# Fitting a helical minibinder to an archaeal oxidoreductase subunit

A loop phenylalanine is the landmark of this site, with binder side chains gathered around its ring. It belongs to the target, the common gamma subunit of archaeal pyruvate/ketoisovalerate oxidoreductases.

Target sequence: MEEIRLHGRGGQGVVFYSELIARAALYEGNFARSFPWFGIARRGAPVTAFVVIGEEDKITRSMVYNPKYVVVLDPQLHKVMPEVTRGIREEGIYIQNSTKTPDELLEELELDVKLSIIATIDATEIAMKYMGVPIPNIVMLGALARVTNLITFDSAVKAVKARFPKDAWEDYLKCLKAGYENITVEVLEDGE

Starting binder, 81 residues: NSEELMTKYFSELQELADEFARVYLEIMYKNYEKNGGKLTEEDRRKLEEFRRKEDEITEKLFKAIKEEFERIKREGGGRRR

That phenylalanine is target F38. Binder helix 1 runs past target R23, R163 and the glycine-rich loop around G11, while helix 2 follows the strand from F31 to P36. The structures are computed, and every effect on binding is a prediction drawn from the modelled interface, not a measurement. Each variant is made from the working design, the best so far, and compared with it.

## 1. L16P and L25A

In helix 1, L16 rests against target F38, and L25 against target A45. The predicted outcome is a large loss of affinity. No reliable pose emerges. Proline probably disrupts the helix, although the two mutations cannot be separated here.

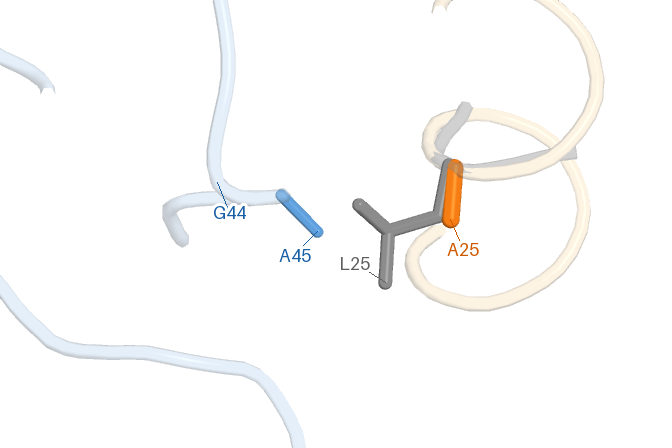
L25A overlaid on the earlier pose near target G44 and A45, with the old side chain gray, the new one orange and target residues blue. In every panel, a dashed line is a polar contact in that particular model; the text goes by what most predictions agree on, which may be fewer bonds.

## 2. T7N and K66D

Binder T7 hydrogen-bonds to target R23 and touches R163, while K66 in helix 2 forms a salt bridge with target E56. This form is predicted to grip far less tightly. Its placement is uncertain, but aspartate would plausibly repel E56, and asparagine may fit poorly between the arginines.

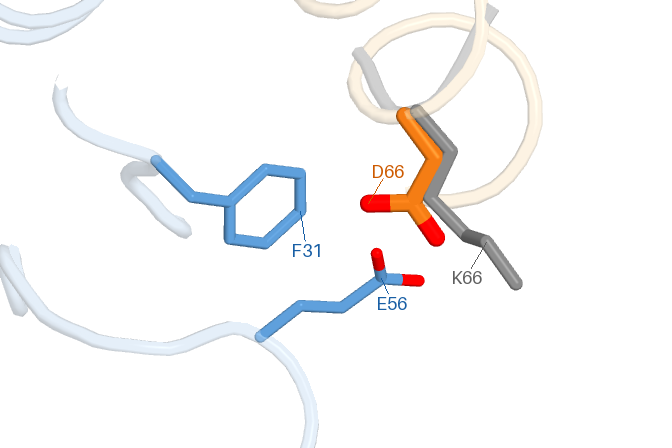
K66D overlaid on the earlier pose, with target F31 and E56.

## 3. E59Y and F69Q

In helix 2, E59 pairs with target R33, and F69 covers target L26, G29, N30 and F31. I read the prediction as a large loss for binding. There is no dependable pose to inspect, but giving up both a charge pair and a hydrophobic ring could explain it.

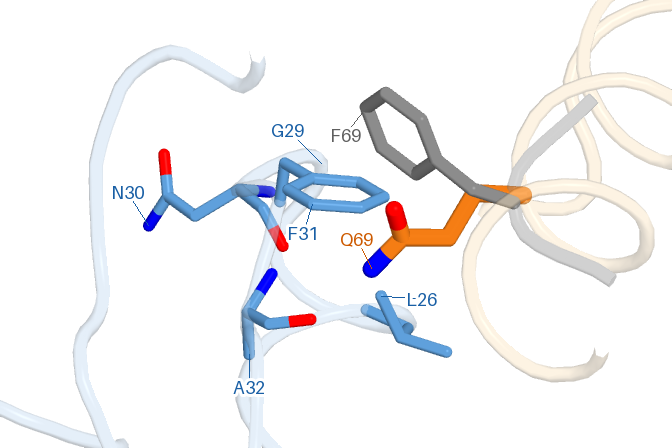
F69Q overlaid on the earlier pose, with target L26, G29, N30 and F31.

## 4. R51K and F69Y

Binder R51 grazes target W37 and F38, and binder F69 lies on the L26/F31 patch. In the model, these mutations hardly alter the association, and neither is kept. K51 only brushes W37. Y69 leaves G29 but retains L26, N30 and F31, suggesting that either aromatic ring serves.

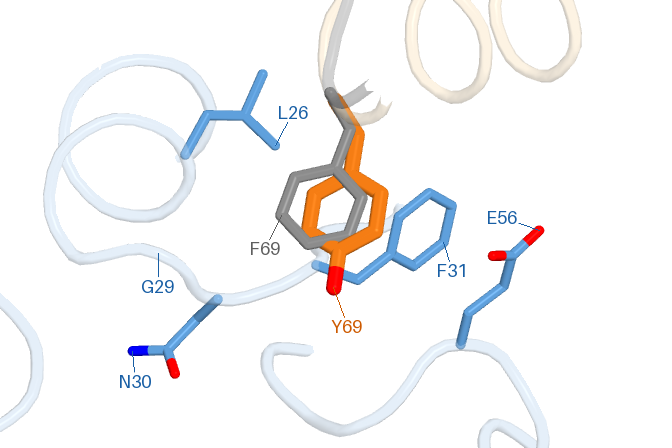
F69Y beside target L26, G29, N30 and F31.

## 5. F20Y and R81K

F20 in helix 1 leans on target F38, and the binder's terminal R81 just reaches target E28. Predicted affinity roughly equals that of the working design, which stands. Y20 keeps F38 and hydrogen-bonds to the target G39 backbone, while K81 makes no lasting contact. The new bond may only repay the cost of taking a hydroxyl out of water.

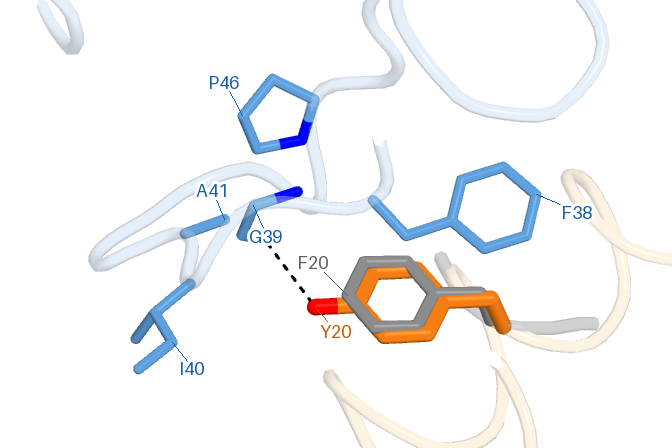
F20Y beside target F38 and G39.

## 6. E3D and F62M

Binder E3 forms a salt bridge with target R23, and binder F62 lies against target F31 and R33. The variant shows essentially unchanged predicted binding and is set aside. D3 keeps the bridge and adds a backbone hydrogen bond to R23. M62 merely skims R33 and S34, and binder E59 loses its bridge to R33, so gains and losses may cancel.

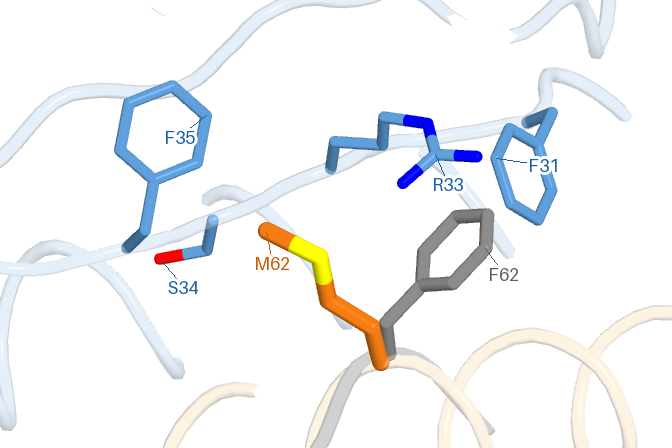
F62M beside target F31, R33 and S34.

## 7. F10Y and S11T

In helix 1, F10 contacts target E19 and S34, and S11 hydrogen-bonds to target R163. The prediction is a gain of affinity, and this becomes the working design. Y10 preserves the packing and adds a hydrogen bond to S34, while T11 still bonds to R163. A hydroxyl seems well suited to the ring's polar surroundings, though threonine may contribute too.

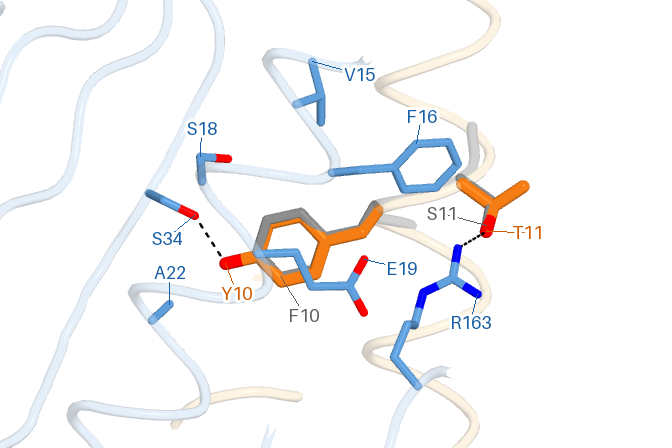
F10Y and S11T with target E19, S34 and R163.

## 8. D18N and F69Y

Binder D18 hydrogen-bonds to the target G11 backbone, and binder F69 covers the L26/F31 patch. This form is expected to hold the target less tightly. N18 loses the bond and scarcely reaches G10 and G11, while Y69 sits as in variant 4. I suspect D18N, since backbone amides in glycine-rich loops often favor a carboxylate.

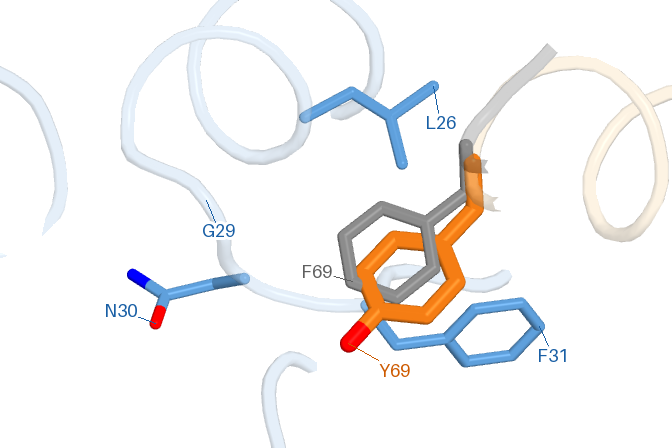
F69Y against target L26, N30 and F31.

## 9. R51K and E54R

In helix 2, R51 now only brushes target W37, and E54 lies against target P36 and F38. The mutations strengthen the modelled association, and both are carried forward. K51 settles against F38, and R54 retains P36 and F38. Elsewhere, binder D18 gains target G10, while binder E3 loses its salt bridge. The long side chains may enclose F38 better, but R51K brought no evident gain in variant 4, so E54R or the combination may matter.

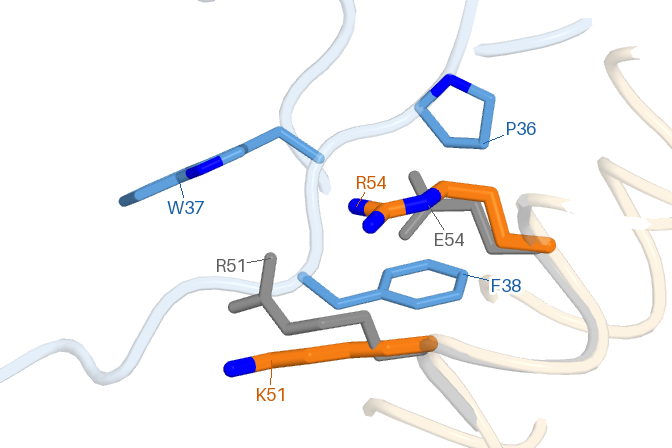
R51K and E54R with target P36, W37 and F38.

## 10. F50L and F62L

Binder F50 touches target F38, and binder F62 now spans target R33, F35 and R61. To my eye, the prediction is a loss for binding. L50 hardly reaches F38, L62 keeps only R33, and binder E59 and K66 lose their salt bridges. The smaller leucines probably seat helix 2 less well.

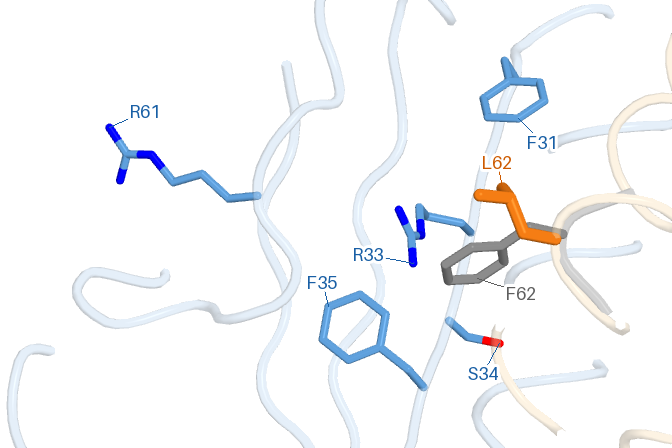
F62L beside target R33, F35 and R61.

## 11. E3D and Y10R

Binder E3 makes a backbone hydrogen bond with target R23, and binder Y10 touches target E19 and bonds to S34. Predicted affinity falls far behind that of the working design. No trustworthy pose remains. Since E3D was tolerated in variant 6, losing the ring is the likelier cause, even though arginine could in principle pair with E19.

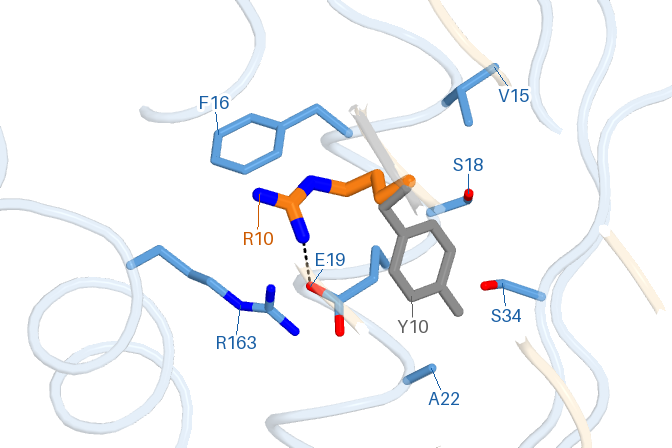
Y10R with target E19, S34 and R163.

## 12. N1S and F69Y

The binder's N1 has no stable target contact, and its F69 occupies the L26/F31 patch. Computed binding is about the same, and the working design stays. S1 is also free, and Y69 again holds L26, N30 and F31, so its hydroxyl appears to add nothing.

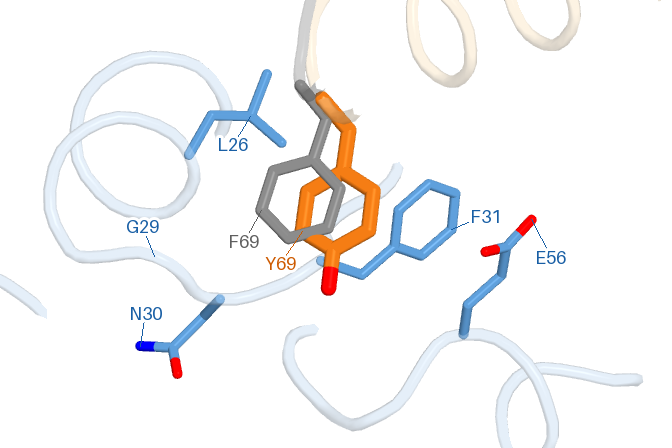
F69Y with target L26, N30, F31 and E56.

## 13. L16W and I65W

Binder L16 meets target F38, and binder I65 meets target L26 and F31. The expected result is a loss of affinity. Yet W16 adds target P36, and W65 adds A22, R23 and A32, bonding to the A32 backbone. Meanwhile, binder A17 loses F38 and binder D18 loses G10, so the bulk may displace well-placed neighbors.

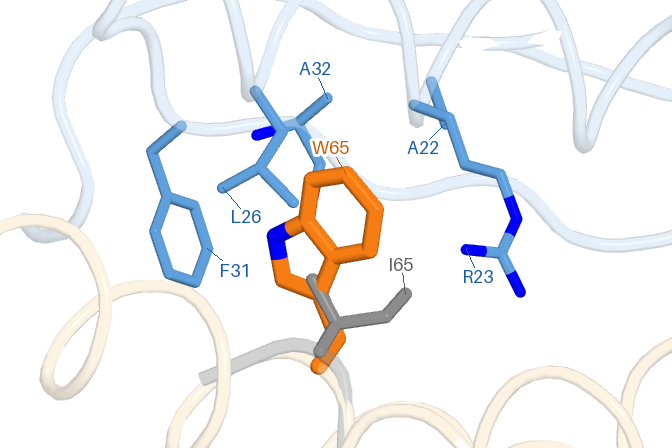
I65W among target A22, R23, L26, F31 and A32.

## 14. L47M and K51E

In helix 2, L47 has no persistent target contact, and K51 rests on target F38. This form is predicted to grip about as tightly, and is not adopted. M47 reaches target I40, while E51 touches G39 and bonds to the I40 backbone. Binder positions 50 and 51 both leave F38, which looks like an even trade along the loop.

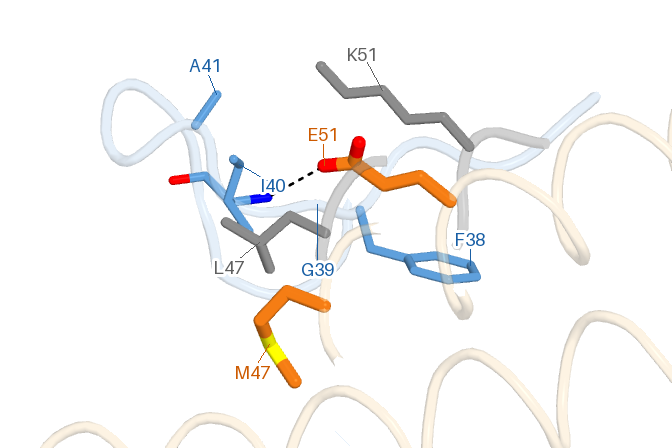
L47M and K51E with target F38, G39 and I40.

## 15. Q14S and D18F

Binder Q14 nestles against target G13, V15 and F16, bonding to the backbone of V14, V15 and F16. Binder D18 touches target G10 and bonds to G11. As I see it, this is a large predicted loss for binding. S14 touches only V15, and F18 only G11. Their hydrogen bonds are gone, presumably because serine is too short and phenylalanine has no polar group.

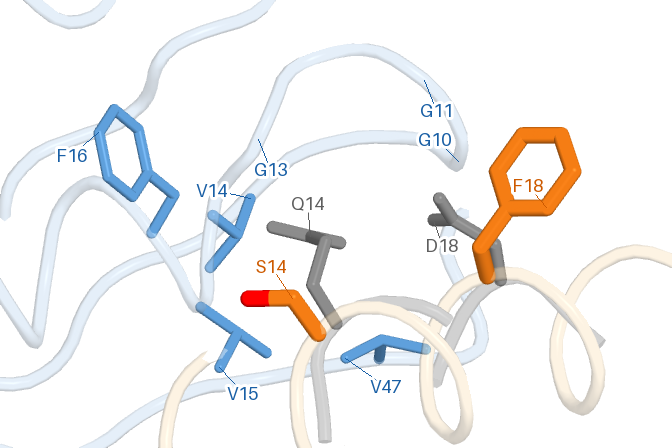
Q14S and D18F with target G10, G11, V14, V15 and F16.

## 16. Q14E and L25A

Binder Q14 bonds to the backbone where the target's V14–F16 helical turn begins, and binder L25 now touches target G44. The modelled association is little altered, and neither mutation is kept. E14 retains the bonds to V15 and F16, suggesting that an acceptor with the same reach suffices. A25 only grazes target A41, and its apparent tolerance points to proline as the problem in variant 1.

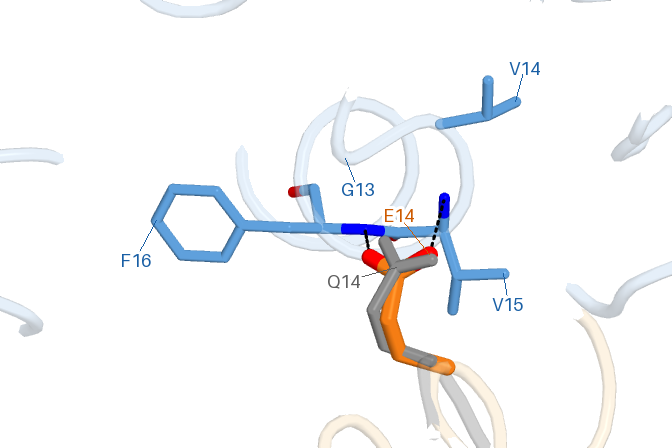
Q14E beside target G13, V14, V15 and F16.

## 17. E59L and E68A

In helix 2, E59 now pairs with target R61, and E68 lightly contacts target L26 and Y27. Predicted affinity trails that of the working design. Neither new side chain holds a target contact, and binder F69 loses G29. The missing salt bridge may contribute, although variant 6 tolerated losing E59's earlier pairing, and E68A could share the cost.

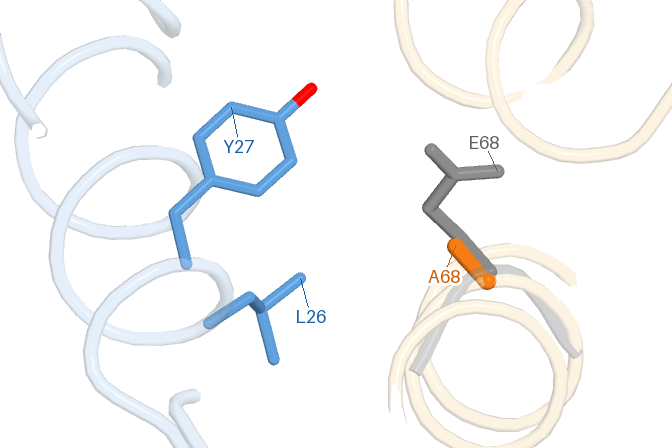
E68A near target L26 and Y27.

## The final design

The best design is variant 9, carrying F10Y, S11T, R51K and E54R. It has a confidently modelled interface and is predicted to bind far better than the start.

Final sequence: NSEELMTKYYTELQELADEFARVYLEIMYKNYEKNGGKLTEEDRRKLEEFKRKRDEITEKLFKAIKEEFERIKREGGGRRR

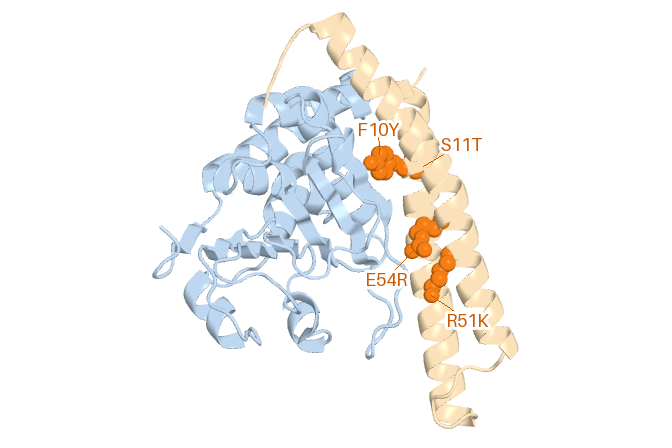
The final complex, with the target pale blue, the binder pale orange and side chains that differ from the start as orange spheres.

## What this target wants

On binder helix 1, the predictions favor hydrogen-bond acceptors facing the target backbone from G11 to F16: glutamine or glutamate at 14, and aspartate at 18. They also favor tyrosine at 10 together with threonine at 11, facing target S34 and R163.

Around target F38, the preferred arrangement combines binder L16, A17, F20 and F50 with K51 and R54, though position 51 can trade its contacts for others along the loop. Further along helix 2, the models favor I65 and either phenylalanine or tyrosine at 69 over target L26 and F31. Binder F62 lies on the strand, flanked by E59 and K66, which pair with target R61 and E56.

Because the mutations came in pairs, these single-position preferences are inferences. With that caveat, the predictions argue against proline within helix 1, arginine at 10, an acid at 66, paired leucines at 50 and 62, and paired tryptophans at 16 and 65. Extra contact alone does not reliably improve predicted binding.